Designing a minibinder against a DUF952 domain protein

The target is a DUF952 domain-containing protein from Bacillales.

Target sequence: MQDSIIYCMVPKTYWEKWMDKDHYLPRDYEQEGFIHATKGDELLEKVANRVYAQFDEELYVLVVDETKTTSEVKYEAAKDGLLYPHIYGPLNQEAIVDIKQMNRIDGQWRLGTSIR

Starting binder sequence: MSKEKIEEGKEALEELKKYSKRLDELNKLRYEEGDEEVAEELEETEDEAADVIVKFLPPEEALGLYLSAKSDKELTDRAIERIKKQLNEAENN

Co-folded model of the target and the binder:
Amino acid sequence: MQDSIIYCMVPKTYWEKWMDKDHYLPRDYEQEGFIHATKGDELLEKVANRVYAQFDEELYVLVVDETKTTSEVKYEAAKDGLLYPHIYGPLNQEAIVDIKQMNRIDGQWRLGTSIR
Amino acid sequence: MSKEKIEEGKEALEELKKYSKRLDELNKLRYEEGDEEVAEELEETEDEAADVIVKFLPPEEALGLYLSAKSDKELTDRAIERIKKQLNEAENN
Repeated sequence: MQDSIIYCMVPKTYWEKWMDKDHYLPRDYEQEGFIHATKGDELLEKVANRVYAQFDEELYVLVVDETKTTSEVKYEAAKDGLLYPHIYGPLNQEAIVDIKQMNRIDGQWRLGTSIR
Repeated sequence: MSKEKIEEGKEALEELKKYSKRLDELNKLRYEEGDEEVAEELEETEDEAADVIVKFLPPEEALGLYLSAKSDKELTDRAIERIKKQLNEAENN
């Protein structure tokens, strides 16, 4: 039950375009056909430091309860052999139970605290 | 896209095409021929290709590829196609 949390990273400025809407779609949704997520704090930080290493703006994490999503969540393997949650459709706002900020500490992204 | 960014894209594309070919060779040696001695070079080649991808593509696009590709070969080939598309759009401006 407490292990139903998955994370979606999103630049703050992009999230601001969606925060007042009924749902969220990431910038690359049309190209991908689903929303990319990660499970677990350690993996989230590892992915952030790989992909967002040169990103110099504010980075948010949507804290998602997958038991509340209206779109189907499938766990699919990626190249590292680990399973990543993919949300096949819009992410309804009520499934986003918190929003956290990623922090830069000594050049590394770390999961921070709630921005609420 | 700036002229400098276009040149960076062309360089990234050339590098990724070379990595894509080398990954085919190394994967064959490692997994079809059982050559364990290429394992370190295979990992290094995979990391170098990924470095080019995350340096050039917007992070949201790189994230999508990274979290969905089933192999570094697939990651590299999908990135090649996206960079080709970006360069074609820049030339048509």

All structures and binding effects described here come from computer predictions, and none is measured.

Problem: The starting binder is the first template. Its K55 has no steady target contact, while its R78 forms a salt bridge with target E32. What do K55R and R78Q do?

Solution: Computed binding drops sharply. R55 only grazes target Q54, Q78 loses the salt bridge, and binder L67 loses its backbone hydrogen bond to target H86. Removing the positive partner of E32 is a likely cause.

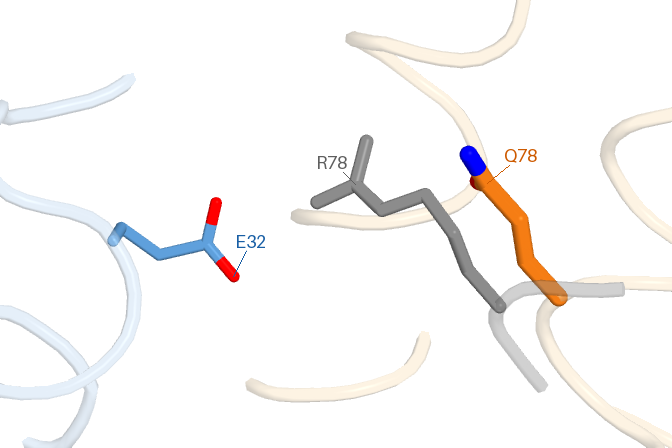
R78Q beside target E32, with the old side chain gray, the new one orange and target residues blue. Each close-up shows one of several predicted models, with close polar atoms joined by dashes; only those that persist from model to model count as bonds in the text.

Problem: Binder L63 rests against target V51, and binder D72 makes a salt bridge with target K79. How do L63E and D72N fare?

Solution: The predicted effect is positive, and this design becomes the template. E63 lies against target H36, V47 and V51, N72 hydrogen-bonds to K79, and binder E60 gains a backbone hydrogen bond to H36. Glutamate may suit a partly polar site, although either replacement could contribute.

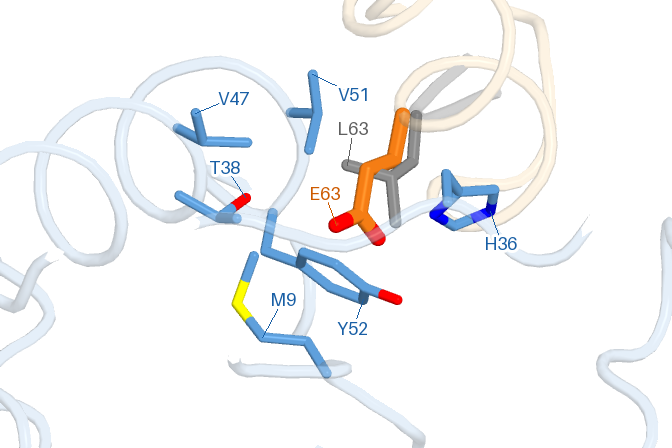
L63E among target H36, V47, V51 and Y52.

Problem: Binder loop residue A69 shares a backbone hydrogen bond with target K79. Binder R82 hydrogen-bonds to target Q31 and pairs with target E32. What follows from A69L and R82E?

Solution: The design is a far poorer predicted binder, and no reliable bound arrangement emerges. Plausibly, E82 repels E32, or leucine crowds a loop that must approach the target closely.

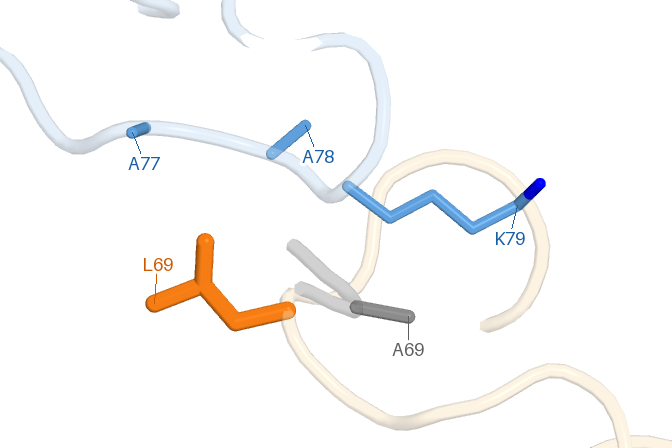
A69L beside target A77, A78 and K79.

Problem: Binder E63 touches target H36, V47 and V51, whereas binder E81 makes no lasting contact. What is the effect of E63L and E81K?

Solution: Computed binding goes down steeply. L63 touches only V51, and the hydrogen bonds from binder E60 to H36 and binder N72 to target K79 disappear. Since K81 also stays off the target, this reversal suggests that glutamate at 63 matters, though an indirect effect of E81K remains possible.

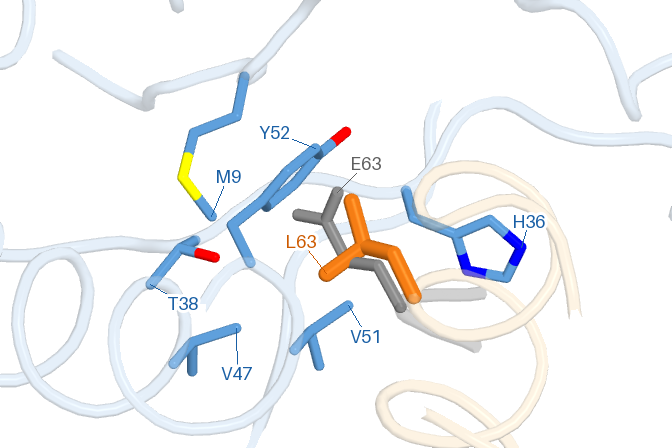
E63L among target H36, V47, V51 and Y52.

Problem: In the binder's third helix, P59 sits against target Y52 and F55, and L65 brushes target E32. Where do P59D and L65M leave the design?

Solution: It comes out far behind in the prediction. M65 remains marginal, while D59 trades the aromatic contacts for a salt bridge with target R27. Binder E63 also loses target V47 and V51. The new charge pair apparently cannot make up for the lost nonpolar packing.

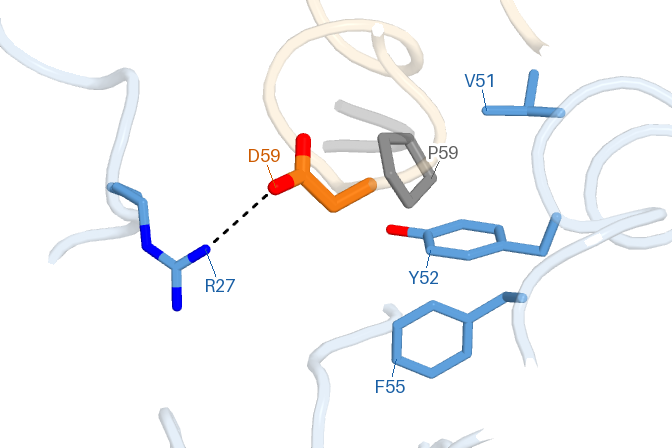
P59D with target R27, V51, Y52 and F55.

Problem: Binder Y66 contacts target R50, V51 and K79. Binder L67 contacts target H36, A37, V47 and Y84, with a backbone hydrogen bond to H86. What happens with Y66P and L67A?

Solution: The predicted effect is strongly negative, and the binder cannot be placed with confidence. Proline tends to disrupt a helix, and both replacements remove bulk from the heart of the interface, so either could be responsible.

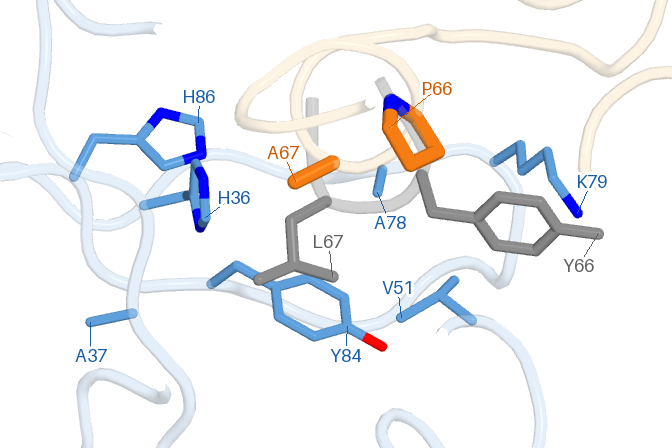
Y66P and L67A, overlaid on the template's pose, near target H36, V51, K79 and Y84.

Problem: Binder E60 touches target P11, pairs with R27 and makes a backbone hydrogen bond to H36. Binder A69 bonds to the backbone of target K79. How does binding respond to E60Q and A69R?

Solution: The pair is predicted to weaken binding greatly. Q60 hydrogen-bonds to target Y24 and the backbone of M9 and R27, but cannot form a salt bridge. R69 merely skims target A77 to K79, without the backbone bond. Both losses probably outweigh the added contacts.

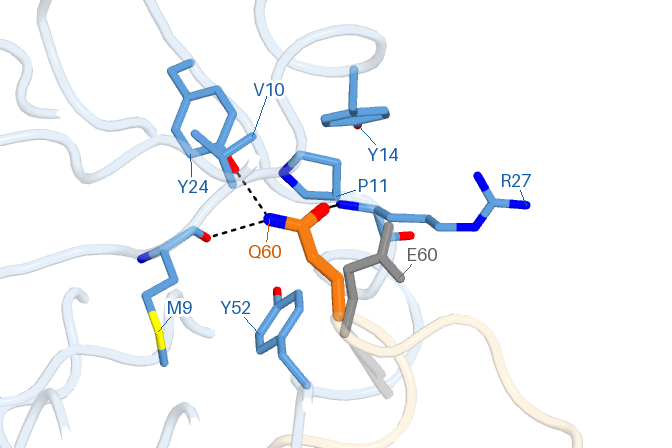
E60Q among target M9, P11, Y24 and R27.

Problem: Binder E60 pairs with target R27, and binder E63 lies against target H36, V47 and V51. What comes of E60F and E63K?

Solution: Computed binding falls a long way, with no dependable model of the complex. Phenylalanine cannot form a salt bridge, and lysine reverses the charge beside H36, suggesting that this region prefers acidic partners.

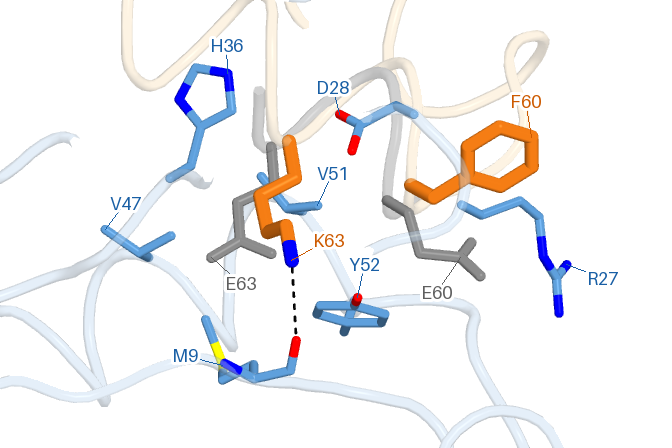
E60F and E63K with target R27, H36, V47 and V51.

Problem: Binder P59 leans on target Y52 and F55, while binder K70 lightly touches target A77 to K79. What do P59G and K70S change?

Solution: This design is a poorer predicted binder. G59 only grazes target V51 and Y52, and S70 stays peripheral. Glycine has no side chain to cover the aromatic patch, and its flexibility may loosen the start of the helix.

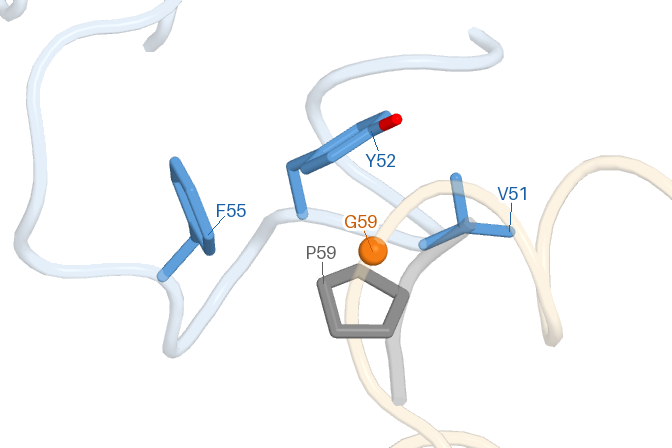
P59G beside target V51, Y52 and F55.

Problem: Binder V54 touches target V51, next to the Y52 and F55 patch covered by binder P59. How does a design with V54F and P59Q compare?

Solution: It falls far behind in the prediction. F54 reaches target R50 as well as V51, and Q59 keeps both aromatic contacts, while binder E63 shifts from V51 to Y52. The contacts do not readily explain so large a loss, though proline's rigidity may matter.

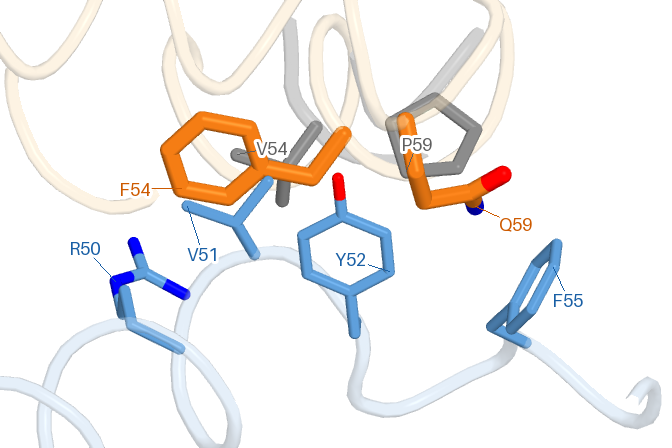
V54F and P59Q with target R50, V51, Y52 and F55.

Problem: Binder loop residue P58 has no steady contact. Binder L67 touches target H36, A37, V47 and Y84 and makes a backbone hydrogen bond to H86. What is predicted for P58D and L67T?

Solution: Computed binding goes up, and both replacements enter the template. T67 keeps V47, Y84 and the H86 bond, binder E63 gains a hydrogen bond to H36, and D58 stays off the target. The smaller threonine may let E63 settle against H36, but its effect is not isolated.

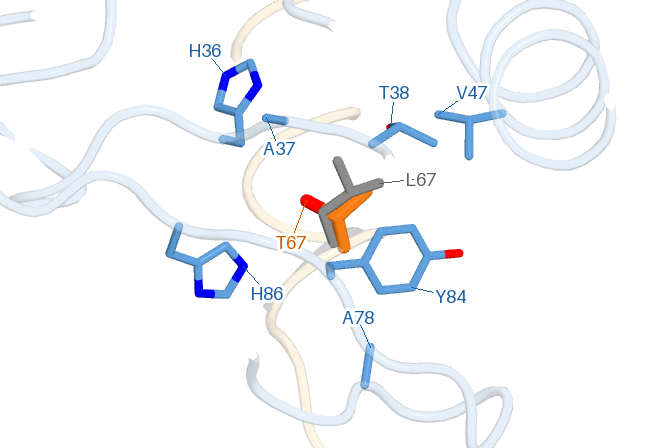
L67T among target H36, V47, Y84 and H86.

Problem: Binder E60 forms a salt bridge with target R27, and binder E63 now hydrogen-bonds to target H36. What do E60K and E63K do?

Solution: They are predicted to weaken binding severely, leaving no trustworthy bound position. K60 would probably repel R27, and K63 cannot accept a hydrogen bond from H36 as glutamate can.

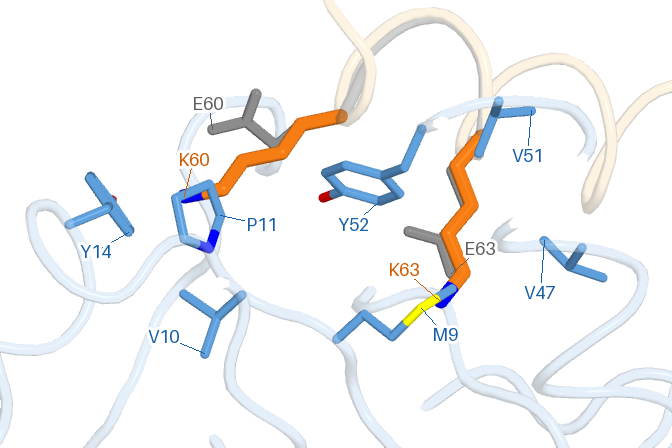
E60K and E63K, overlaid on the template's pose, near target P11, V47, V51 and Y52.

Problem: Binder E60 contacts target P11, R27 and H36, and binder N72 rests on target K79. How do E60R and N72R fare?

Solution: The predicted effect is heavily negative. R60 leaves R27 for a salt bridge with target D28 and hydrogen bonds to H36 and the backbone of M9. R72 brings positive charge close to target R50 and K79. That repulsion and the lost R27 pairing likely outweigh the gains.

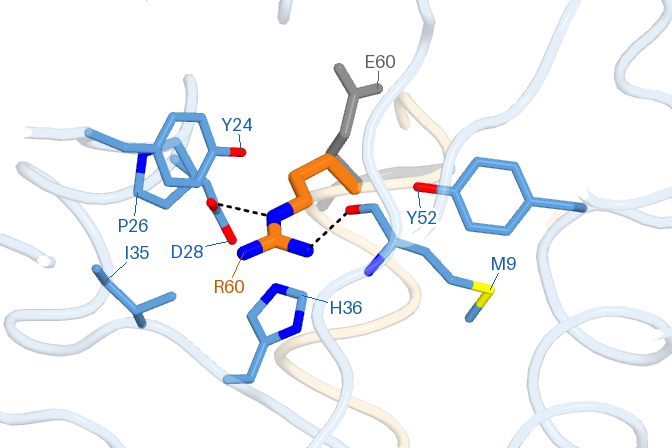
E60R among target M9, P26, D28 and H36.

Problem: Binder E60 lies against target P11 and pairs with R27, while binder Y66 touches target R50, V51 and K79. What results from E60D and Y66F?

Solution: The design comes out ahead in the prediction and becomes the template. D60 retains P11 and the salt bridge, though not the backbone bond to target H36, and F66 retains R50 and V51. Binder D58 and E61 now engage R27 too. The shorter acid may let its neighbors gather around this arginine, although Y66F could share the credit.

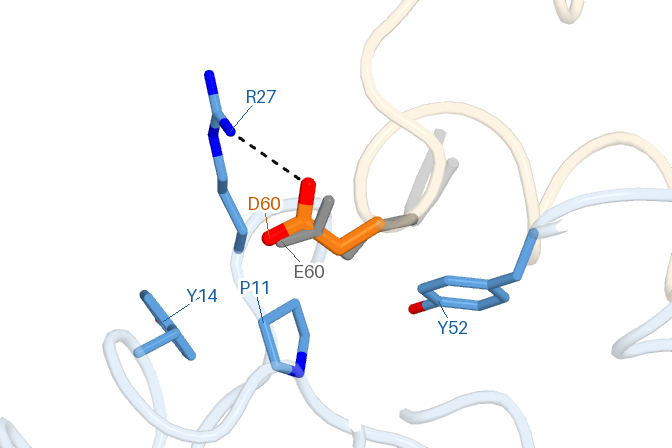
E60D with target P11, Y14, R27 and Y52.

Problem: Binder G64 makes a backbone hydrogen bond to target D28. Binder T67 touches target V47 and Y84, with a backbone bond to H86. What is the effect of G64A and T67N?

Solution: Computed binding goes down. A64 presses against target E32 and H36 and loses the D28 bond. N67 keeps Y84 and H86 but exchanges V47 for H36, and binder D51 loses its salt bridge to target R50. The added methyl group may shift the helix, and asparagine may be too polar for V47.

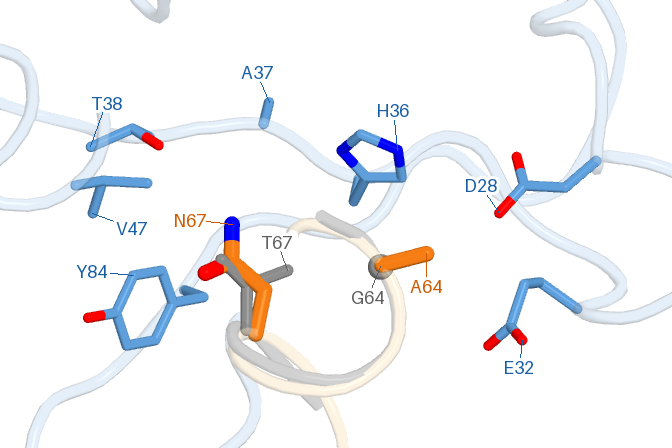
G64A and T67N with target D28, E32, H36, V47 and Y84.

Problem: Binder D47, in the second helix, makes a backbone hydrogen bond to target R50, and binder A62 just reaches target V51. What follows from D47N and A62E?

Solution: The design is a much poorer predicted binder, with no convincing docked arrangement. N47 removes a negative charge near R50, and E62 may force a larger, charged group against nonpolar V51. Either could explain the loss.

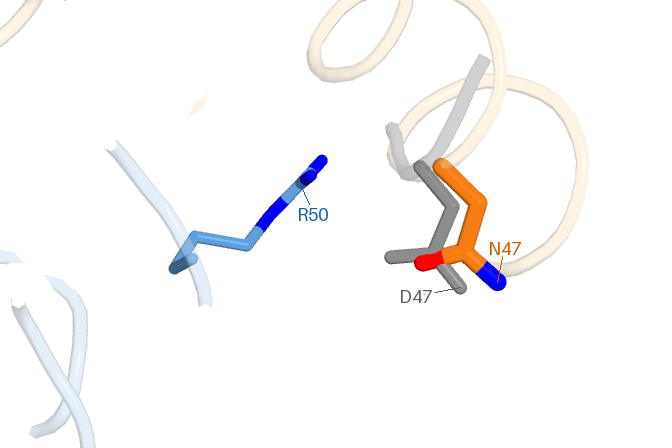
D47N, overlaid on the template's pose, beside target R50.

Problem: Binder L65 brushes target E32, and binder A69 shares a backbone hydrogen bond with target K79. How do L65Y and A69I compare with the template?

Solution: Computed binding goes down markedly. Y65 only skims target Q31 and K79, and I69 touches target E76 instead of bonding to K79. Binder D58 and E61 also lose their salt bridges to target R27. The extra bulk probably displaces the binder.

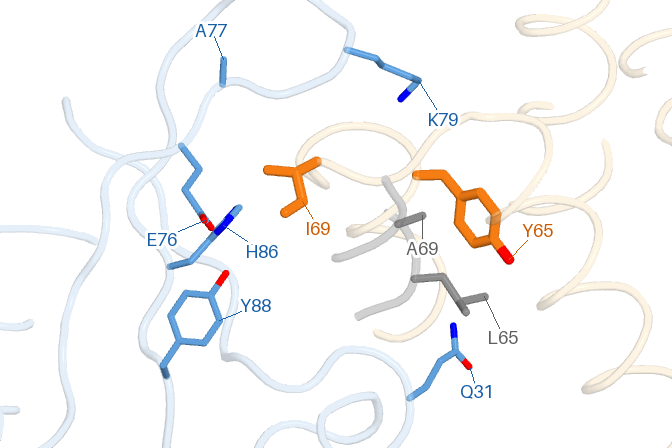
L65Y and A69I near target Q31, E76 and K79, with the template overlaid on the new pose.

The best design overall carries P58D, E60D, L63E, Y66F, L67T and D72N. It is a far better predicted binder than the start, and its interface is modelled with confidence.

Final binder sequence: MSKEKIEEGKEALEELKKYSKRLDELNKLRYEEGDEEVAEELEETEDEAADVIVKFLDPDEAEGLFTSAKSNKELTDRAIERIKKQLNEAENN

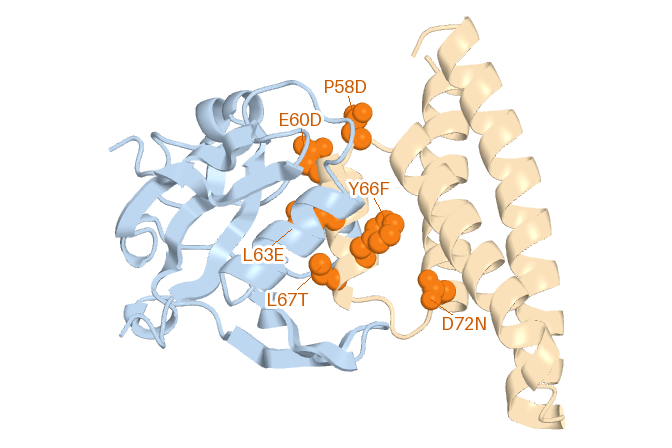
The final complex, with the target pale blue, the binder pale orange and side chains that differ from the start as orange spheres.

Because every design changes a pair of residues, preferences at single positions are inferences. The predictions favor an interface centered on the binder's third helix, with acids at 58, 60 and 61 around target R27 and glutamate at 63 beside target H36. They favor proline at 59 on target V51, Y52 and F55, an aromatic ring at 66 on target R50 and V51, and compact threonine at 67 against target V47 and Y84. Glycine at 64 and alanine at 69 appear to allow close backbone bonds with target D28 and K79.

On the flanks, the favored design keeps binder D47 and D51 by target R50, neutral N72 by target K79, and R78 and R82 opposite target E32. The predictions argue against positive charge at binder positions 60, 63 and 72, larger side chains at 62, 64 and 69, replacing P59, putting proline at 66, and giving up the arginines that face E32.